How do you grip a patch made of loops, where charged side chains, exposed backbone and hydrophobic groups sit side by side? Every polar group we bury gives up water and needs a partner in return. That is the problem at this site on the DNA mismatch repair protein MutT from Candidatus Woesearchaeota. Nothing here is measured: structures and binding effects alike are computational predictions.

Here is the target: MKYDNPIPTVDLVIEYEDGIVIIERAGTPKGYALPGGHVDYGESTETAAIREAKEETNLDVSNLKLIGVFSDPLRDSRGHRMSIAYSAKGMGELKRGSDAKTVQVYSLDQIPKLAFDHDDILMRYKQNENH

And here is our starting nanobody: QVQLQESGGGLVQPGGSLRLSCAASGFTVSDYYMGWFRQAPGKEREFVAASLAKRRATNYADSVKGRFTISTDNAKNTVYLQMNSLNSGDTAVYYCAAREPGLYGARRASNYDYWGQGTQVTVSS

Modelled complex:
Amino acid sequence: MKYDNPIPTVDLVIEYEDGIVIIERAGTPKGYALPGGHVDYGESTETAAIREAKEETNLDVSNLKLIGVFSDPLRDSRGHRMSIAYSAKGMGELKRGSDAKTVQVYSLDQIPKLAFDHDDILMRYKQNENH
Amino acid sequence: QVQLQESGGGLVQPGGSLRLSCAASGFTVSDYYMGWFRQAPGKEREFVAASLAKRRATNYADSVKGRFTISTDNAKNTVYLQMNSLNSGDTAVYYCAAREPGLYGARRASNYDYWGQGTQVTVSS
């Protein structure tokens, strides 16, 4: 590759049944995270958000609202990944994706410590809700 | 076995500069998240800057961006914090910290395993 570019990703704060959908990671290292993943070549970040929500939680999401772009080069120790983060409303039956150990709904004040910089995403989401 | 030793703190006038050093032993600094944190009296320890030198990646707190620069000398296994345009809000004990890359990012002090003893920086008014 001629340029060494960061990988774009999306992460979602999915509102579902009066709480937030959180994924427990199946792999190592263990931990909790927001649903999300890579933006595939040829898709918009909105399309990626909808696709990842379905793949990881089985939920159909709507009412996407941009929380922000989280571009700290050190946010993800695996490599330089930037995140376009959305809030969304989830509908349907919550089911874990094949790559997750569990998926659960937490009240906003009971969410466990999140991987990467996902606590910063959640903090900004909270600030928007308190506006 | 792992040790971090800060140096270079002191008294400086507003607008002045200092360079802090963090000499490391027991690991290779370029393979680790290396961070600088600071703590003013009565306040919680706050993030200042971090690097992962093998990826040529750095990050800074908004309050120091453009004034402070983190850098690494691999031959000396030492990390530096160059602090320019200092003001009274920069007065604090500065700590060097280290950890292996893992699940969490570089900004949270609670994620760092190894800490130096700190060096005082005082910006006189």
């Amino acid at each position: 590759m001629k340029y060494d570019n960061p990988i774009p990703t999306v992460d979602l704060v999915i509102e579902y049944e009066d709480g937030i959908v959180i994924i427990e990671r199946a792999g190592t290292p263990k931990g909790y995270a927001l649903p999300g993943g890579h933006v595939d070549y040829g898709e918009s970040t909105e399309t990626a958000a909808i696709r990842e929500a379905k793949e990881e939680t089985n939920l159909d999401v709507s009412n996407l609202k941009l929380i922000g772009v989280f571009s700290d080069p050190l946010r993800d120790s695996r490599g330089h990944r930037m995140s376009i983060a959305y809030s969304a409303k989830g509908m349907g039956e919550l089911k874990r994706g094949s790559d997750a150990k569990t998926v659960q709904v937490y009240s906003l004040d009971q969410i466990p410590k999140l991987a990467f910089d996902h606590d910063d995403i959640l903090m900004r989401y909270k600030q928007n809700e308190n506006h | 076995q792992v040790q971090l030793q800060e140096s270079g703190g002191g008294l400086v006038q507003p607008g002045g500069s200092l360079r802090l050093s963090c000499a490391a032993s027991g690991f290779t600094v370029s393979d680790y998240y290396m961070g600088w944190f600071r703590q003013a009296p009565g306040k919680e320890r706050e993030f200042v800057a971090a690097s992962l030198a093998k990826r040529r990646a750095t990050n800074y707190a908004d309050s120091v961006k453009g004034r402070f620069t983190i850098s690494t000398d691999n031959a000396k296994n030492t990390v530096y914090l160059q602090m320019n345009s200092l003001n009274s809000g920069d007065t604090a004990v500065y700590y060097c910290a280290a950890r292996e890359p893992g699940l969490y990012g570089a900004r949270r002090a609670s994620n760092y395993d190894y800490w130096g003893q700190g060096t005082q920086v005082t910006v006189s008014s």

Numbering runs sequentially along each chain, not by an antibody scheme. Each design is compared with its parent, the best so far.

## Design 1: S51T, L103F

The way I see it, S51T with L103F is a large predicted loss for binding. In CDR3, the binder's Leu103 rests against target Arg25, Pro29, Ala115 and Phe116, while its Ser51 grazes target Leu74. Phenylalanine may be too bulky, but the variant has no reliable pose to check.

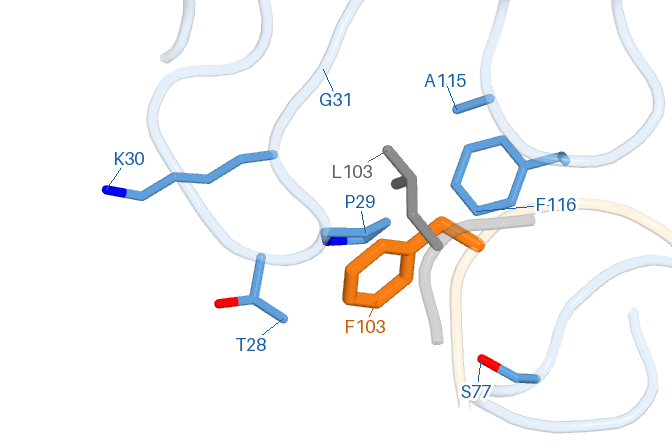
L103F near target Pro29, Ala115 and Phe116, with the old side chain gray, the new orange and target residues blue. Dashes in these pictures mark polar contacts in a single prediction; some don't hold up in repeat predictions, and the text doesn't count them.

## Design 2: Y104K, G105E

Once Y104K and G105E are introduced, predicted binding becomes far weaker. The parent's Tyr104 lies along target Lys113, Leu114 and Ala115, and its Gly105 makes a backbone hydrogen bond with target Phe116. Long, charged side chains plausibly disturb that close approach.

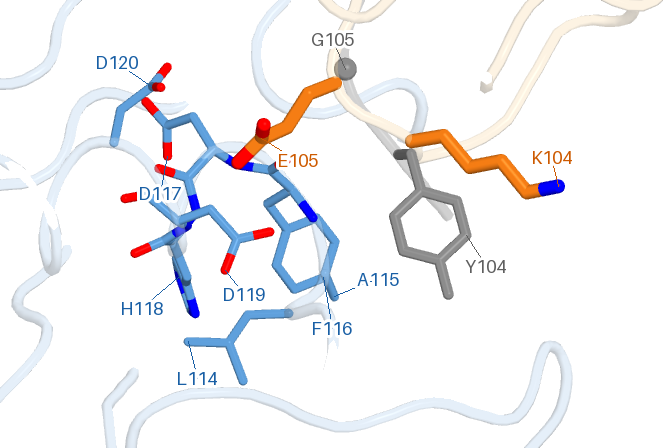
Y104K and G105E laid onto the parent's pose, near target Ala115, Phe116 and Asp120.

## Design 3: T58Q, L103S

The T58Q, L103S variant gains predicted affinity and becomes the parent. Binder Ser103 trades leucine's packing for a hydrogen bond to the target's Lys30 backbone, keeping its backbone bond with Phe116. I suspect that trade helps, since binder position 58 only brushes the target either way, but neither mutation is tested alone.

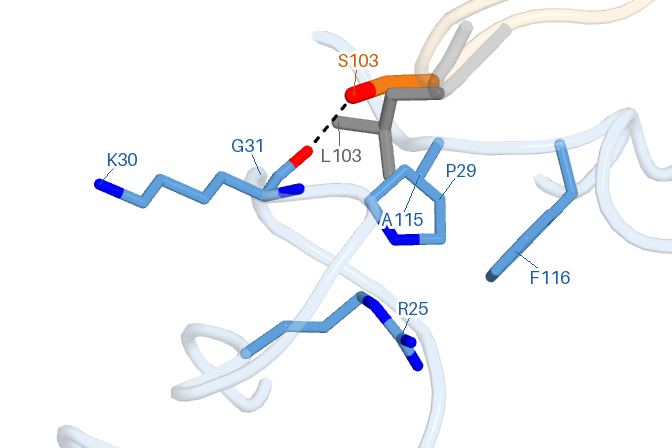
L103S beside target Pro29, Lys30 and Phe116.

## Design 4: Y33T, R55L, P101D, Y104L

I read Y33T, R55L, P101D and Y104L together as a heavy predicted loss. The parent's Tyr33 hydrogen-bonds to the target backbone at Leu74 and Ser77, and its Arg55 does so at Pro73. Threonine probably cannot reach and leucine's side chain cannot donate, though any of the four could be responsible.

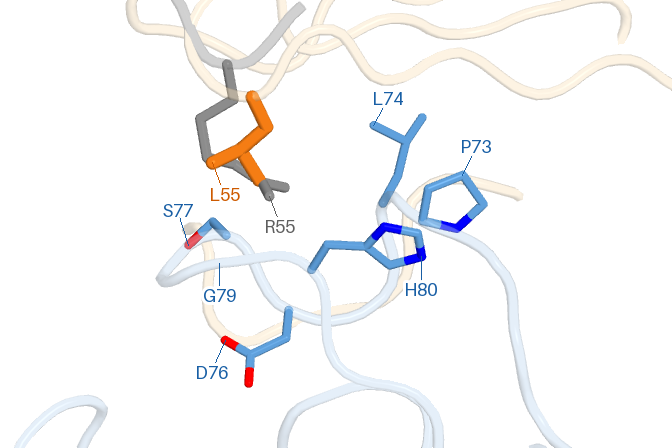
R55L near target Pro73 and Gly79.

## Design 5: A57E, Y104F, G105D, R107I

With A57E, Y104F, G105D and R107I, the nanobody is modelled as a much weaker binder. Its Ala57 skims target Pro73 and Leu74, and its Arg107 skims Asp72. Adding two acids and removing a base may be costly near the target's aspartates.

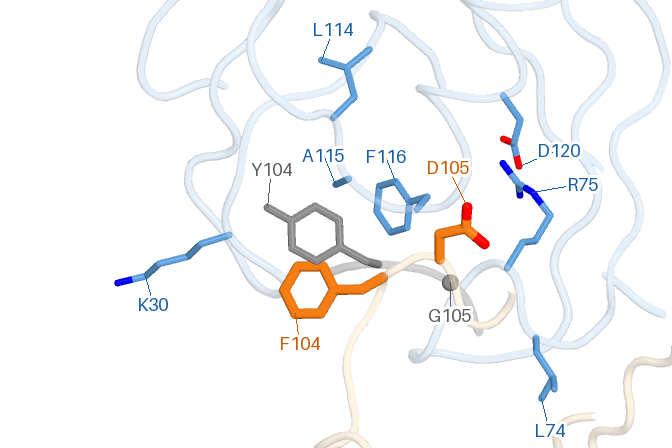
Y104F and G105D laid onto the parent's pose, near target Ala115, Phe116 and Asp120.

## Design 6: Y104W, N111F

The Y104W, N111F variant loses a great deal of predicted affinity. Both binder positions meet target Lys113, Tyr104 by packing and Asn111 by a hydrogen bond. Phenylalanine cannot supply that bond, and two enlarged side chains may crowd the lysine.

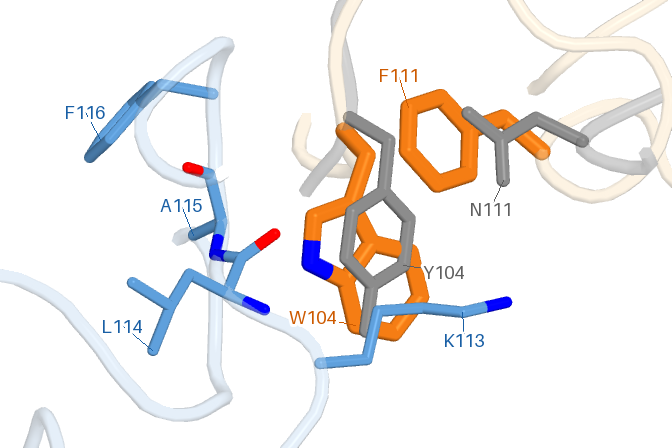
Y104W and N111F beside target Lys113 and Ala115.

## Design 7: G105D, R108N

To my eye, G105D with R108N is a major computed loss. The parent's Arg108 forms a salt bridge with target Asp120. That positive charge goes just as an acid replaces the glycine beside target Phe116, so repulsion and crowding are both plausible.

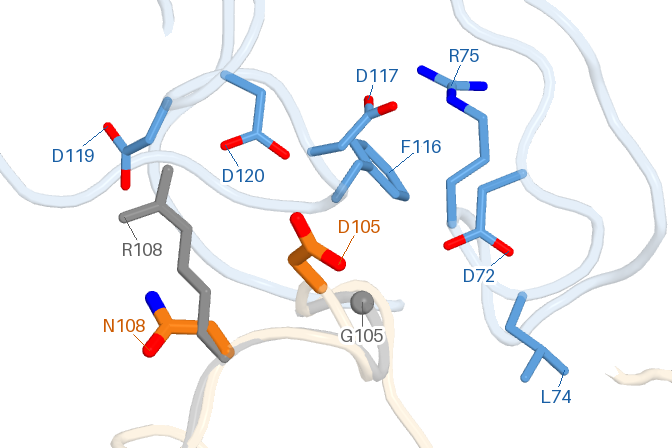
G105D and R108N laid onto the parent's pose, near target Asp117 and Asp120.

## Design 8: Y33Q, N59R

Once Y33Q and N59R go in, expected binding is far weaker. The binder gives up the ring that rests on target Ser77 and the amide that hydrogen-bonds to Asp72. Arginine could pair with aspartate in principle, but perhaps lacks the geometry here.

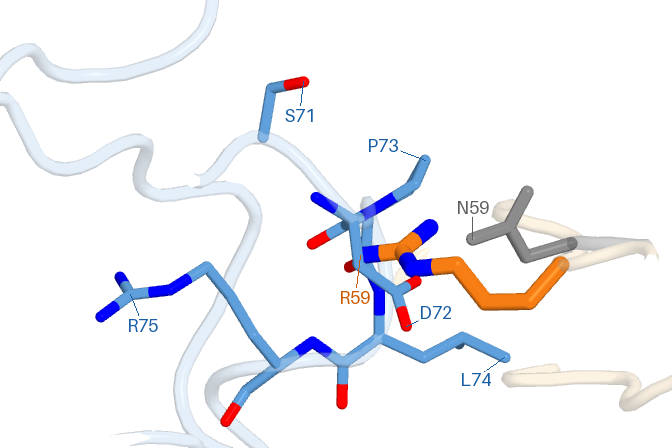
N59R laid onto the parent's pose, near target Asp72 and Pro73.

## Design 9: P101S, G105K

The P101S, G105K variant drops steeply in predicted affinity. Binder Pro101 hardly reaches target Ser77, while binder Gly105 bonds to Phe116 across the interface. Proline and glycine both have unusual backbone preferences, so replacing them may reshape CDR3.

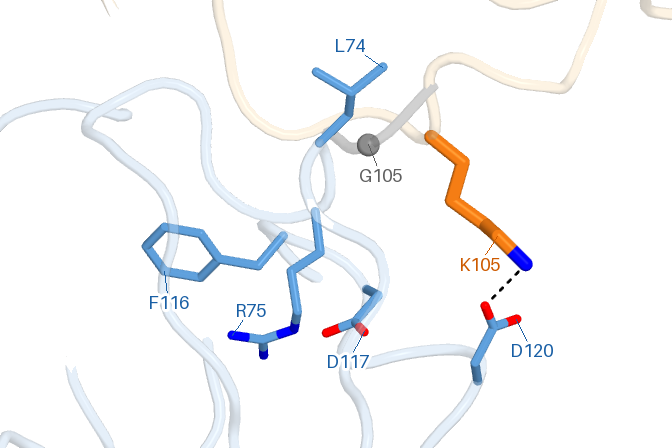
G105K near target Leu74, Arg75 and Phe116.

## Design 10: N59T, Y104E

As I see it, N59T with Y104E is a severe predicted loss. Threonine may fall short of target Asp72, which asparagine reaches, and glutamate seems a poor substitute for a ring against target Leu114 and Ala115.

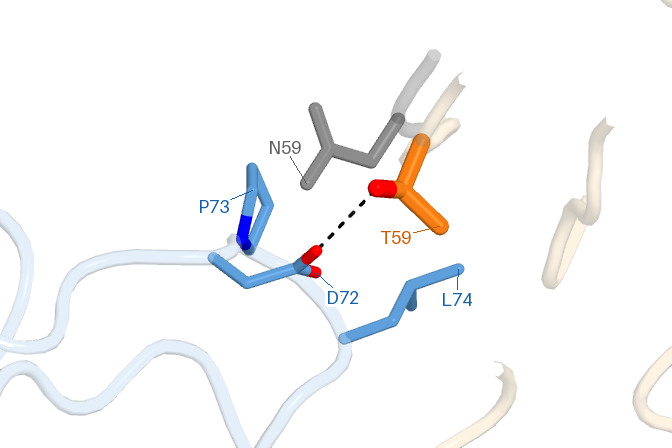
N59T beside target Asp72, Pro73 and Leu74.

## Design 11: S103L, A106V

Introduce S103L and A106V, and modelled binding becomes much weaker. Leucine forfeits serine's bond to target Lys30, yet the starting nanobody accommodates it. I therefore also suspect valine, which adds bulk where binder Ala106 meets target Leu74.

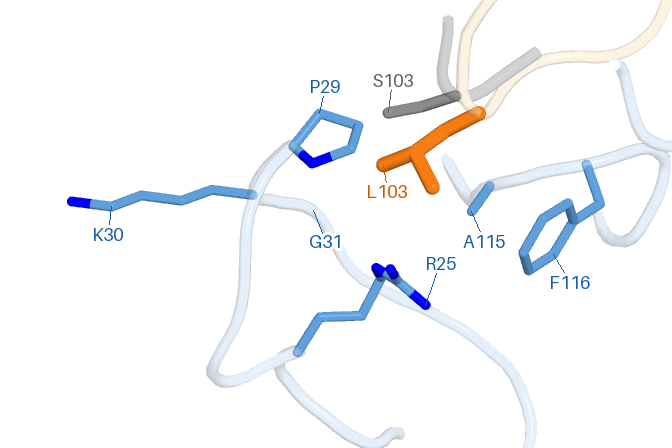
S103L near target Arg25, Pro29 and Lys30.

## Design 12: S103N, Y104H

The S103N, Y104H variant loses much of its computed affinity. Asparagine may be too long to copy serine's bond to target Lys30, and histidine offers target Leu114 and Ala115 a smaller, more polar ring.

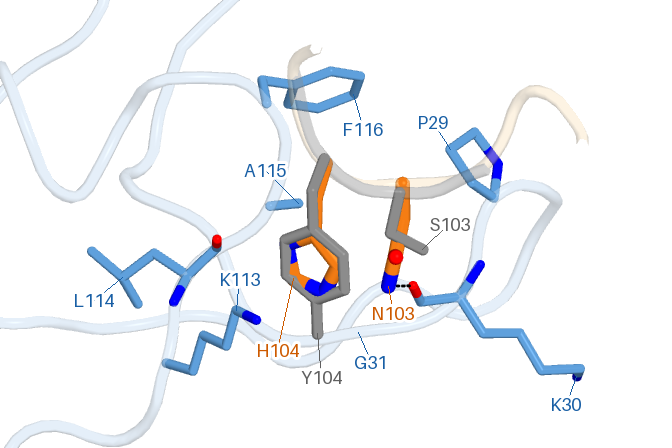
S103N and Y104H near target Lys30, Lys113 and Ala115.

## Design 13: N59L, S103D

I take N59L with S103D as a large predicted loss. The parent's side chains hydrogen-bond to target Asp72 and the Lys30 backbone, respectively. Neither replacement normally donates a side-chain hydrogen bond, which could explain the result.

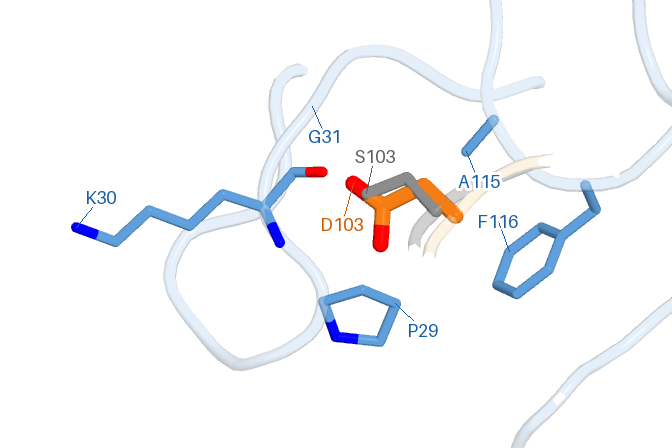
S103D beside target Pro29, Lys30 and Gly31.

## Design 14: S51K, R55I, Y104F, S110D

Once S51K, R55I, Y104F and S110D are introduced, predicted binding becomes tighter, and all four carry forward. Binder Phe104 keeps tyrosine's packing, suggesting the hydroxyl is dispensable. Binder Ile55 stays against target Gly79 but loses the bond to Pro73. The binder's Lys51 only grazes the target, and its Asp110 makes no lasting contact.

Elsewhere, binder Tyr33 and Leu52 gain packing against target Leu74 and Ser77, respectively. Binder Arg56 forms a salt bridge with target Asp4, while binder Arg108 loses its bridge to target Asp120. No single mutation can claim the gain.

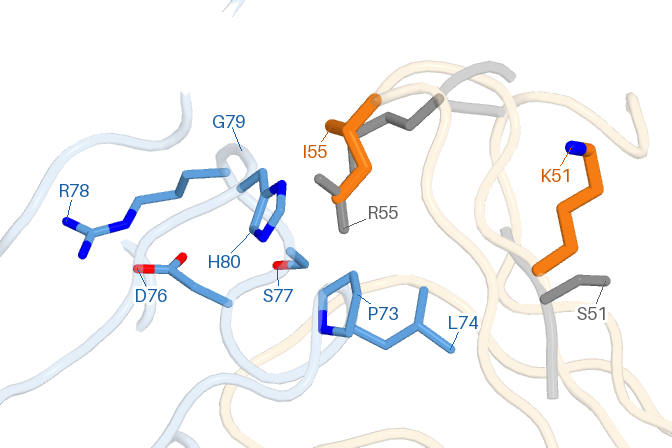
R55I and S51K near target Pro73, Leu74 and Gly79.

## Design 15: R99Q, N111D

The R99Q, N111D variant gains predicted affinity, and both mutations stay. At binder position 111, a hydrogen bond to target Lys113 becomes a salt bridge. That is a likely contributor, although binder position 99, with no steady target contact before or after, could act indirectly.

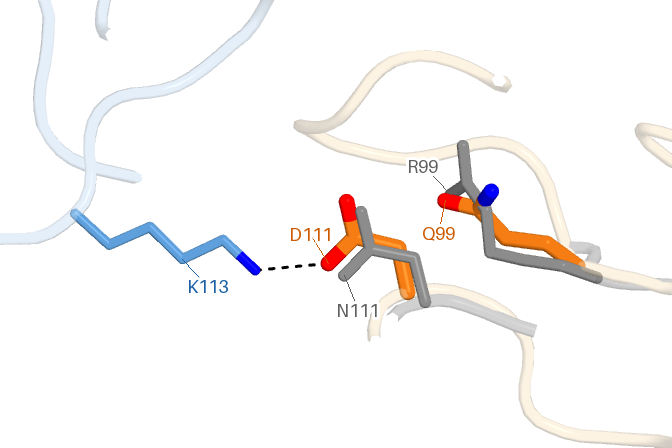
N111D and R99Q with target Lys113.

## What this target wants

The best design combines S51K, R55I, T58Q, R99Q, L103S, Y104F, S110D and N111D. Its interface is confidently modelled, and it is predicted to bind far better than the start.

Here is its sequence: QVQLQESGGGLVQPGGSLRLSCAASGFTVSDYYMGWFRQAPGKEREFVAAKLAKIRAQNYADSVKGRFTISTDNAKNTVYLQMNSLNSGDTAVYYCAAQEPGSFGARRADDYDYWGQGTQVTVSS

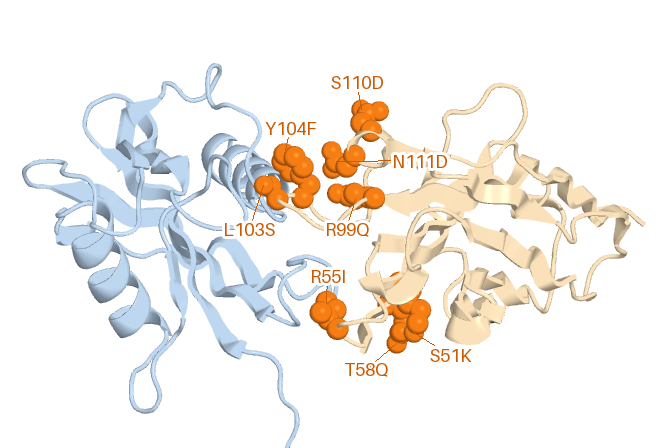
The final complex, target pale blue and binder pale orange, with side chains that differ from the start as orange spheres.

The predictions favor hydrogen bonds to the target's exposed backbone: binder Tyr33 to target Leu74 and Ser77, and a small, polar binder Ser103 to target Lys30 and Phe116. They favor phenylalanine or tyrosine at binder position 104, an asparagine at 59 facing target Asp72, and compact alanines at 57 and 106 against target Leu74. Complementary charges complete the picture, with binder Arg56 facing target Asp4 and binder Asp111 facing target Lys113, though binder Arg108 sits uncomfortably near that same lysine.

What should we avoid? The predictions disfavor designs that replace the binder's Tyr33 or Asn59, enlarge its Ser103, or put a charge at its position 104 or 105. Glycine remains the safer choice at 105, even though its backbone bond is not among the final contacts. Because every design changes several residues, these are patterns across combinations rather than verdicts on single mutations.